# Mutating a minibinder against RimM

The target is ribosome maturation factor RimM from Anaerolineae, possibly a single domain of the protein.

Target sequence: MARPSDTPEKGSARQPPNFLVVGRIVRPHGIRGGLVVEQFSKMIQSIRPGMEIFLGDTKTPSIVTSIRLHRGRYLLAIEGCEDRDTAEQWRDVEIRLESGEIESLQEGEYYHWQLLGLRVCCEDGEVLGEIAEIVETGANDVFVVRNETGDEVLLPAIESVIREVNLERGKVIVHLLPGLLPNKKGD

Starting binder sequence: DDDDERVYVFLFTEEGTFVAAHSVLRSRVRDYLRDRFGIESDDENEYEYGDYRIVVAPADSDALAELLR

The predicted pose of the binder on its target:
């Protein structure tokens, strides 16, 4: 399944998408309507029981009754999906969150789509480039910051490095760790 | 040019914690190590720099995930 495009039309204000695909139902789990979900976005971590999610291209609203992480995949239950035959109807269907529900993330947590394209600056004002990729490593995410000449700087997404994220101004302030660049200022 | 591949120059603490990395063209690694760290490259893939370890490794997404696992 292809992820939805976040490309605004020319002449309109730039905005995040109204809906973001966060995962896909890959198969039923068990006989009581459980669903195995493959994660596409860390935003799936914001899903809580009682929360409304939207299934498929028709954006069918569904209420989450439970969700948990098990062996690298999410096990999801929703209202009205109580047997395997019903669960099979959702196979291969994408799970979407409405943008307003995205704001429920904890402070200091950001989704990859919010961060891609942001300008990365050092605390001293030096511009390193823009976030071109985010690599998931199982421990901390790694930002791949690319400049106009194609040079890349890789930075761990941890609080000691990421000092500020300013989505309104489209930039991220980072702290350069000792030993990486202190000798560049040998004035 | 187009055939010059990129490598990553990783910086780790002595404890193995990833600090940062730069993507560098292979043809420029010797100059990069000299200019940034004062290291005269001997074509090895690992160097010491004070309390840090420098590792030179291929620049592709699978290698990155494995190295930083």
């Amino acid at each position: 399944m292809a992820r939805p495009s976040d490309t605004p039309e020319k002449g309109s204000a730039r905005q995040p998408p109204n809906f973001l695909v966060v995962g896909r139902i890959v198969r039923p789990h068990g006989i009581r309507g459980g669903l195995v979900v493959e994660q596409f976005s860390k935003m799936i971590q914001s899903i809580r029981p009682g929360m409304e999610i939207f299934l498929g291209d028709t954006k069918t609203p569904s209420i989450v009754t439970s969700i948990r992480l098990h062996r690298g995949r999410y096990l999801l239950a929703i209202e009205g999906c109580e047997d395997r035959d019903t669960a099979e109807q959702w196979r291969d269907v994408e799970i979407r969150l409405e943008s307003g529900e995205i704001e429920s993330l904890q402070e200091g947590e950001y989704y990859h789509w919010q961060l891609l394209g942001l300008r990365v600056c050092c605390e001293d004002g030096e511009v390193l480039g823009e976030i071109a990729e985010i690599v998931e490593t199982g421990a901390n995410d790694v930002f791949v910051v690319r400049n106009e000449t194609g040079d890349e700087v890789l930075l761990p997404a941890i609080e000691s490095v990421i000092r500020e994220v300013n989505l309104e101004r489209g930039k991220v302030i980072v702290h350069l760790l000792p030993g990486l660049l202190p000798n560049k200022k040998g004035d | 040019d187009d055939d010059d591949e990129r490598v990553y120059v990783f910086l780790f603490t002595e404890e193995g914690t990833f600090v940062a990395a730069h993507s560098v063209l292979r043809s420029r690694v010797r100059d990069y190590l000299r200019d940034r760290f004062g290291i005269e490259s001997d074509d090895e893939n690992e160097y010491e720099y004070g309390d840090y370890r420098i590792v030179v490794a291929p620049a592709d997404s699978d290698a990155l995930a494995e190295l930083l696992r």

All structures and changes in binding described here are computed predictions, not measurements.

## 1. E15D/S23M/A65D

The triple mutation E15D/S23M/A65D is predicted to strengthen binding over the starting design. Binder position 23 lies in strand 2, where serine packs against target Glu152 and forms a backbone hydrogen bond with it. Methionine keeps both interactions, as main-chain pairing can accommodate different side chains.

Binder positions 15, in a loop, and 65, in helix 2, have no persistent target contact before or after, while binder Leu64 loses its packing on target Leu154. These contacts do not explain the gain, and no single mutation can be credited. All three carry forward in the reference, the best design so far, on which each new mutant is built and against which it is judged.

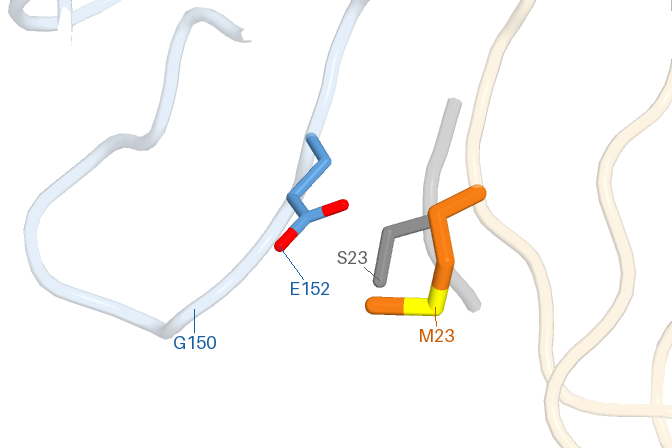
S23M near target Gly150 and Glu152, with the old side chain gray, the new one orange and target residues blue. These views use one predicted model apiece and draw its polar contacts as dashes; the description keeps to bonds found in a majority of the models.

## 2. A21F

Computed binding drops sharply with A21F. In the reference, Ala21 of binder strand 2 packs on target Leu154 and hydrogen-bonds to it backbone to backbone. The mutant cannot be placed reliably on the target. Paired backbones lie close together, so a phenyl ring probably lacks room where a methyl group fits. Alanine stays.

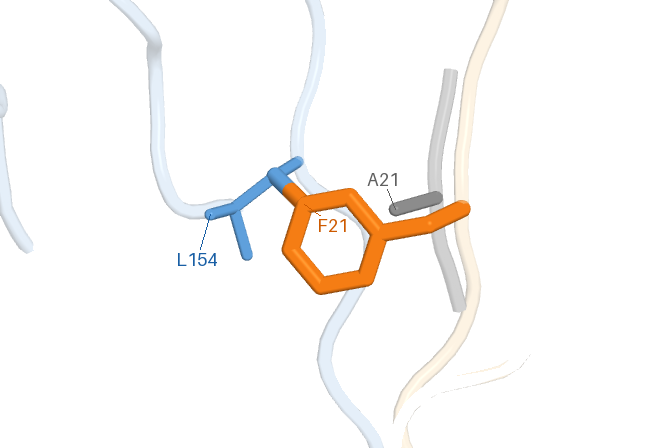
A21F beside target Leu154.

## 3. Y52Q

With Y52Q, predicted affinity increases. Tyr52, in binder strand 4, packs against target Leu177, whereas glutamine makes no lasting contact. Elsewhere, binder Tyr8 gains a hydrogen bond to target Glu152, and binder Met23 packs on target Asp151. Target Leu180 exchanges its contacts with binder Leu11 and Phe37 for one with Ala20.

Removing the ring may let the rest of the interface settle more favorably, outweighing the lost hydrophobic contact. This mutant becomes the reference.

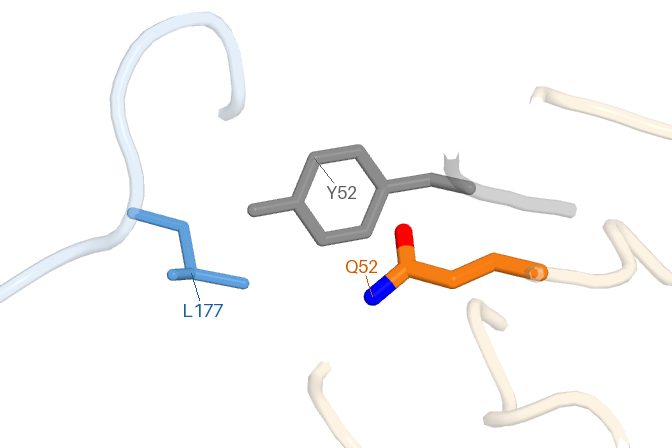
Y52Q with target Leu177.

## 4. F18E/A20L/M23H

Combining F18E/A20L/M23H greatly lowers computed binding. In the reference, binder loop residue Phe18 rests on target Val142, Leu154, Leu155 and Pro156. Along binder strand 2, Ala20 touches target Leu180, and Met23 meets target Asp151 and Glu152.

The mutant has no dependable bound arrangement. Placing a charged glutamate on a hydrophobic patch is a plausible cause, but crowding by leucine or the change to histidine could also contribute. None of the three is retained.

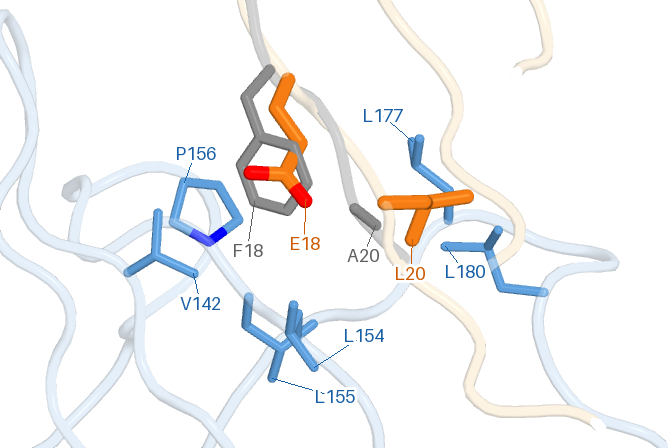
F18E and A20L, superposed on the reference pose, with target Val142, Leu154, Leu155, Pro156, Leu177 and Leu180.

## 5. V24L

V24L leaves predicted affinity essentially unchanged. Neither valine nor leucine at this position in binder strand 2 maintains contact with the target, which may be why the extra carbon matters little. Binder Arg6 gains a hydrogen bond to the backbone of target Thr149 and binder Tyr8 packs on target Glu152, while binder Arg36 loses target Leu181. The reference keeps valine.

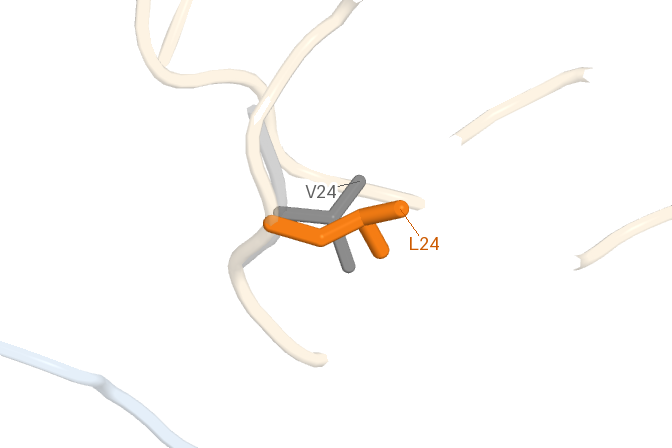
V24L, with no target residue close enough to be drawn.

## 6. V19A

The mutation V19A is predicted to weaken binding. Val19, in binder strand 2, packs against target Leu177; alanine only grazes target Pro156 and Val161. Binder Phe18 also loses target Leu155. New contacts from binder Leu11 to target Leu180, and from binder Leu68 to target Thr137, apparently fail to compensate. Valine probably supplies useful hydrophobic bulk, and its branched side chain suits a strand, so it remains.

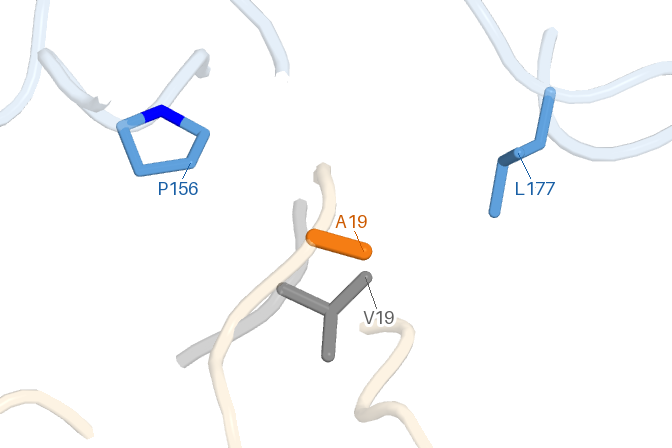
V19A with target Pro156 and Leu177.

## 7. R69Y

Predicted affinity decreases with R69Y. The binder's terminal arginine only brushes target Thr137, while tyrosine packs on both Thr137 and Gly138. Meanwhile, binder Arg36 loses its packing on target Leu181. The contacts offer no clear explanation, but show that more packing at one residue need not improve the whole design. Arginine is kept.

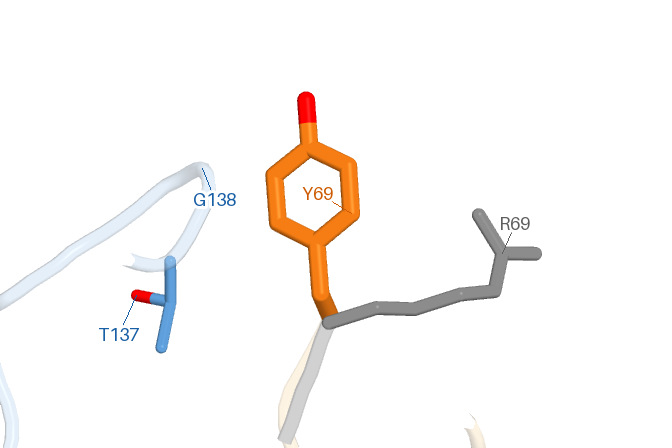
R69Y beside target Thr137 and Gly138.

## 8. A21M

A21M sends computed binding far down. Binder Ala21 provides packing and backbone pairing with target Leu154, but with methionine no credible complex emerges. Methionine is unbranched and more flexible than phenylalanine, so its similar result suggests that the limit is side-chain volume. The reference is unchanged.

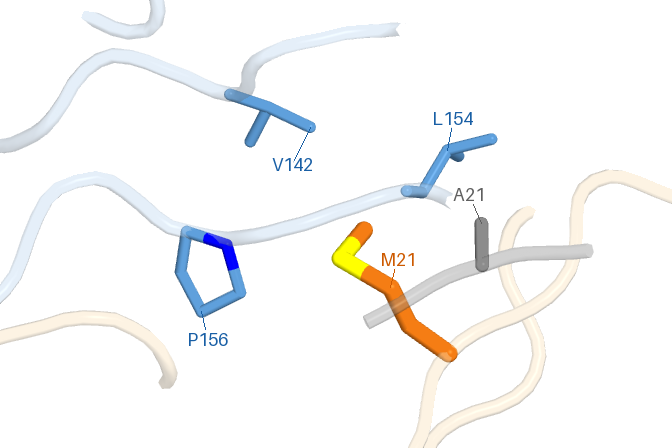
A21M among target Val142, Leu154 and Pro156.

## 9. Y32A

Computed binding goes down with Y32A. Tyr32, in binder helix 1, hydrogen-bonds to the backbone of target Leu180. Alanine packs on that leucine but has no side-chain group for hydrogen bonding.

The binder also shifts. Its Val24 reaches target Leu181, and its Leu33 and Phe37 reach Leu180, while its Phe18, Ala20 and Arg36 lose target Leu155, Leu180 and Leu181, respectively. Tyrosine seems to help position the helix against this target loop, and is retained.

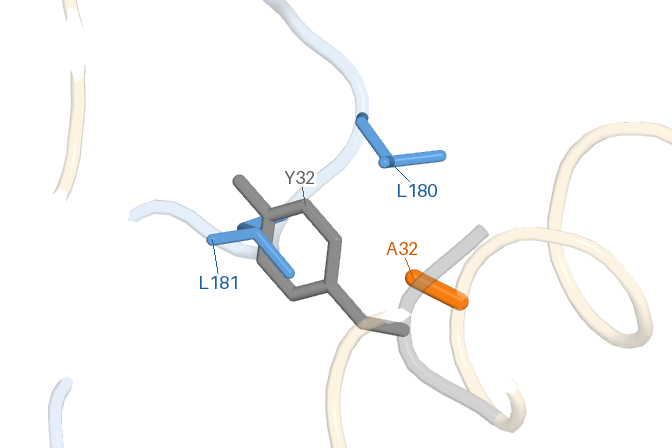
Y32A with target Leu180 and Leu181, the earlier binder superposed on the mutant pose.

## 10. A21L

A21L is predicted to weaken binding severely. The close fit of binder Ala21 against target Leu154 gives way to an uncertain placement of the whole binder. Although two leucines often pack well together, there seems to be too little space here. Alanine again stays.

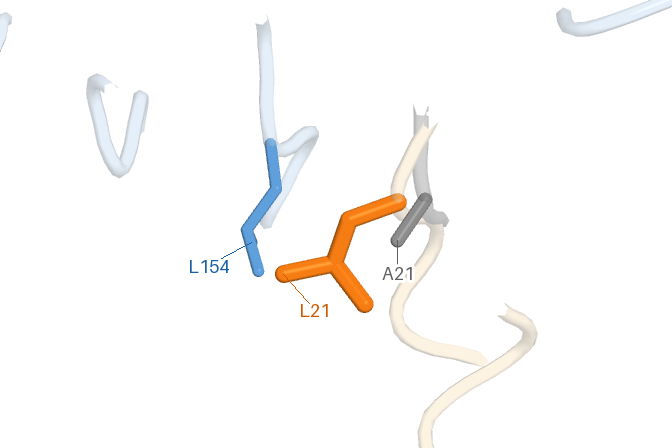
A21L, superposed on the reference pose, beside target Leu154.

## 11. Y8V/H22R/L68T

For Y8V/H22R/L68T, predicted affinity falls steeply. In the reference, Tyr8 of binder strand 1 hydrogen-bonds to target Glu152 and packs on Leu154. His22 of binder strand 2 lies against target Val153, and Leu68 of binder helix 2 against target Val142.

The mutant yields no trustworthy binding mode. Valine lacks tyrosine's hydroxyl, arginine brings charge beside a nonpolar residue, and threonine is shorter and more polar than leucine. Any of these could be costly, and their effects cannot be separated. All three are discarded.

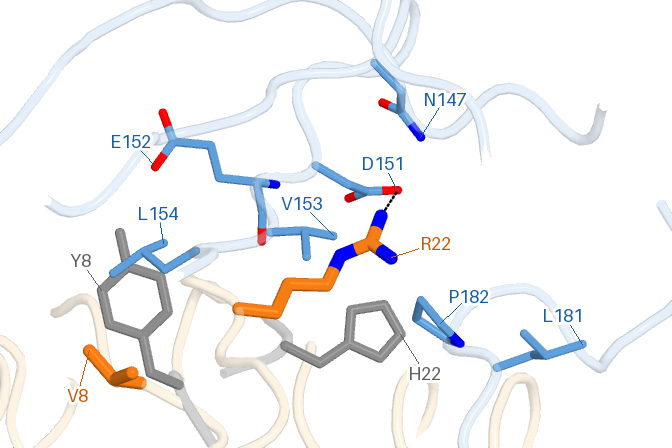
H22R and Y8V with target Asn147, Asp151, Glu152, Val153, Leu154, Leu181 and Pro182.

## 12. H22V

Computed binding goes up with H22V. Binder His22 packs on target Val153, whereas valine packs on target Pro182. Binder Tyr32 also gains contact with Pro182, although binder Arg36 loses target Leu181. A compact, nonpolar side chain with a preference for strands may let the proline nestle against both strand 2 and helix 1 of the binder. This mutant becomes the reference.

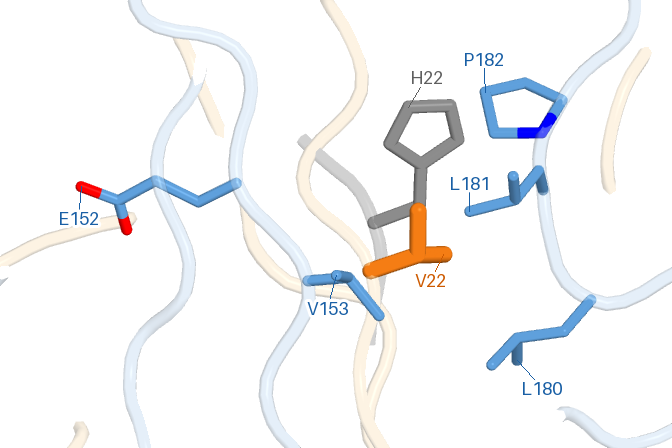
H22V with target Glu152, Val153, Leu180, Leu181 and Pro182.

## 13. Y8W

Y8W causes a large decrease in predicted affinity. Like binder Tyr8, tryptophan packs on target Glu152 and Leu154, but the hydrogen bond to Glu152 disappears. The tyrosine hydroxyl probably matters, and the larger indole may also fit less comfortably. Valine, in the earlier triple mutant, likewise lacks that hydroxyl. Tyrosine remains.

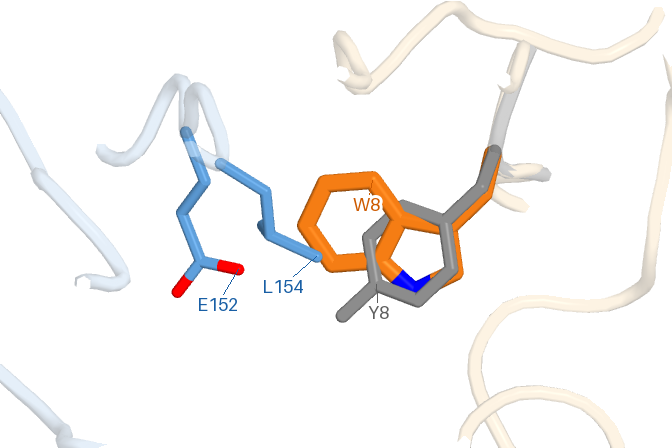
Y8W with target Glu152 and Leu154, the earlier binder superposed on the mutant pose.

## 14. F10E

With F10E, computed binding drops substantially. Phe10, in binder strand 1, makes only marginal contact with target Leu154, and glutamate makes none that persists. Binder Ala20 loses target Leu180, while binder Leu68 gains target Thr137.

These modest changes hardly account for so large an effect. The ring may support the binder's own hydrophobic core, where a charge would be poorly tolerated. Phenylalanine is kept.

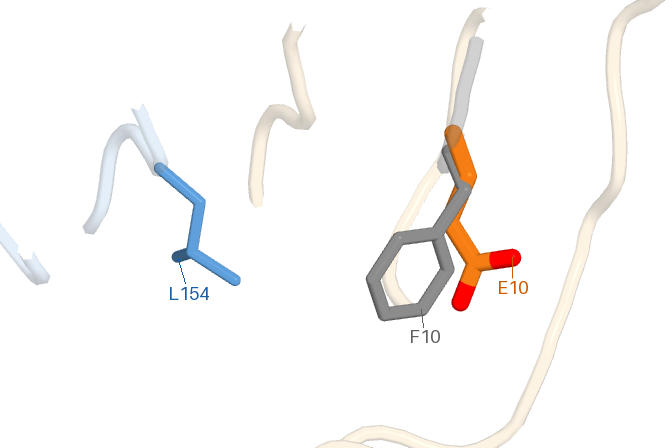
F10E near target Leu154.

## 15. A21I

Predicted affinity is far lower for A21I. Where binder Ala21 pairs with and packs on target Leu154, isoleucine leaves the complex without a reliable structure. Its preference for strands does not appear to offset its bulk. Aromatic, flexible and branched replacements now all point to a tight space, and alanine is retained.

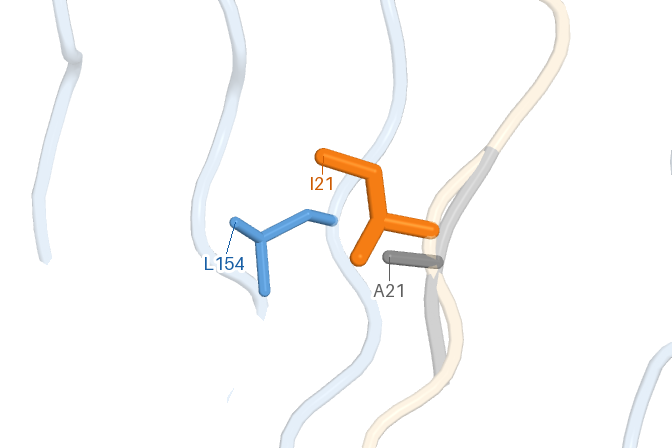
A21I beside target Leu154.

## 16. Y32H

Y32H is predicted to weaken binding. Binder Tyr32 hydrogen-bonds to the backbone of target Leu180 and packs on Pro182; histidine merely skims Pro182. Binder Arg36 also loses its packing on target Gly179 and its hydrogen bond to that residue's backbone. Histidine can form hydrogen bonds but, like alanine, is probably too short to replace tyrosine here. The reference stands.

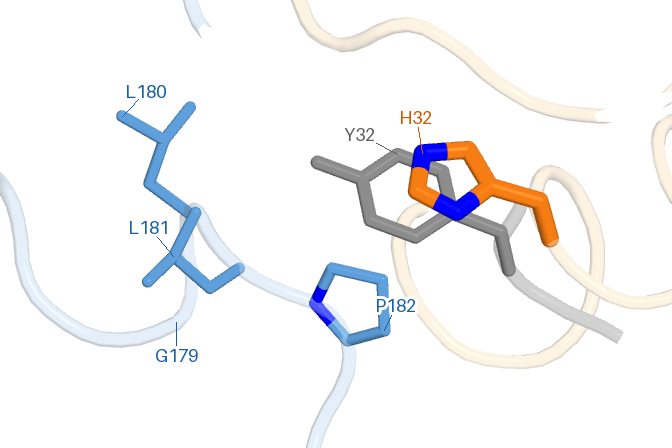
Y32H with target Gly179, Leu180, Leu181 and Pro182.

## 17. F18Y

Computed binding decreases with F18Y. Binder Phe18 packs on target Val142, Leu154, Leu155 and Pro156. Tyrosine keeps Val142 and Pro156, but trades packing on the leucines for a hydrogen bond to the backbone of Leu154. The site appears to prefer a wholly nonpolar ring, consistent with the earlier mutant containing F18E. Phenylalanine stays.

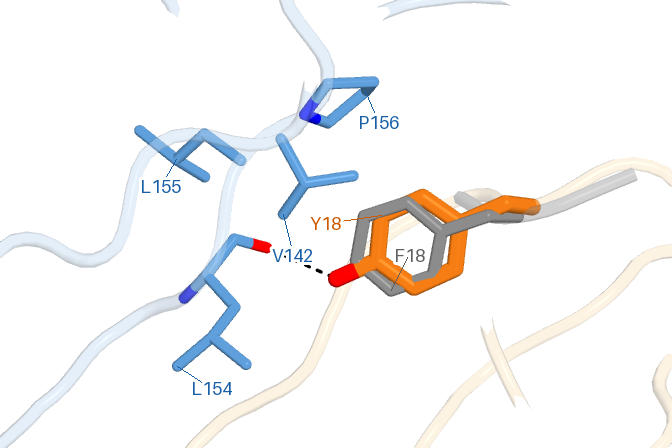
F18Y among target Val142, Leu154, Leu155 and Pro156.

## The final design

The best design is mutant 12, which carries E15D/H22V/S23M/Y52Q/A65D. Its interface is modelled with confidence, and its predicted binding is much stronger than that of the starting design.

Final binder sequence: DDDDERVYVFLFTEDGTFVAAVMVLRSRVRDYLRDRFGIESDDENEYEYGDQRIVVAPADSDALDELLR

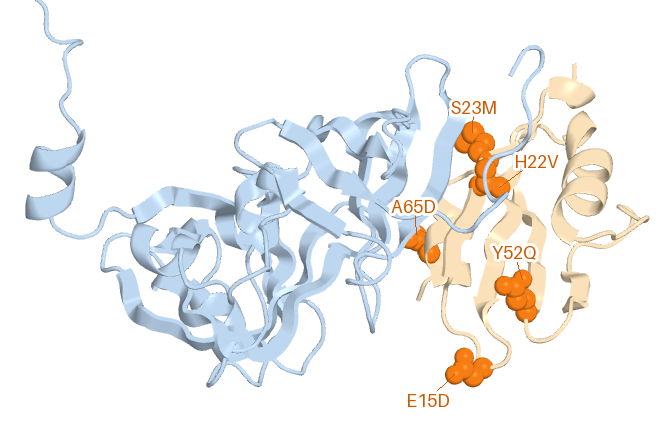
The final complex, with the target pale blue, the binder pale orange and side chains that differ from the start shown as orange spheres.

## What the target wants from a binder

The predictions favor a binder strand that pairs, through positions 21 and 23, with the backbone of target Leu154 and Glu152. Position 21 needs to stay small: alanine is strongly preferred to every larger hydrophobic residue tried. Binder Phe18 covers the nonpolar patch of target Val142 and Leu154 to Pro156, and binder Leu68 adds packing on target Val135 and Val142.

Two binder tyrosines provide favored hydrogen bonds, Tyr8 to target Glu152 and Tyr32 to the backbone of target Leu180. Along that target loop, binder Ala20 meets Leu180, binder Val22 and Val24 join Tyr32 against Pro182, and binder Arg36 bonds to the backbone of Pro178 and Gly179.

The predictions also favor valine over alanine at binder position 19, and glutamine over tyrosine at 52. They argue against bulk at 21, polarity at 18, negative charge at 10, tyrosine at 69, and replacements that sacrifice the hydrogen bond of Tyr8 or Tyr32.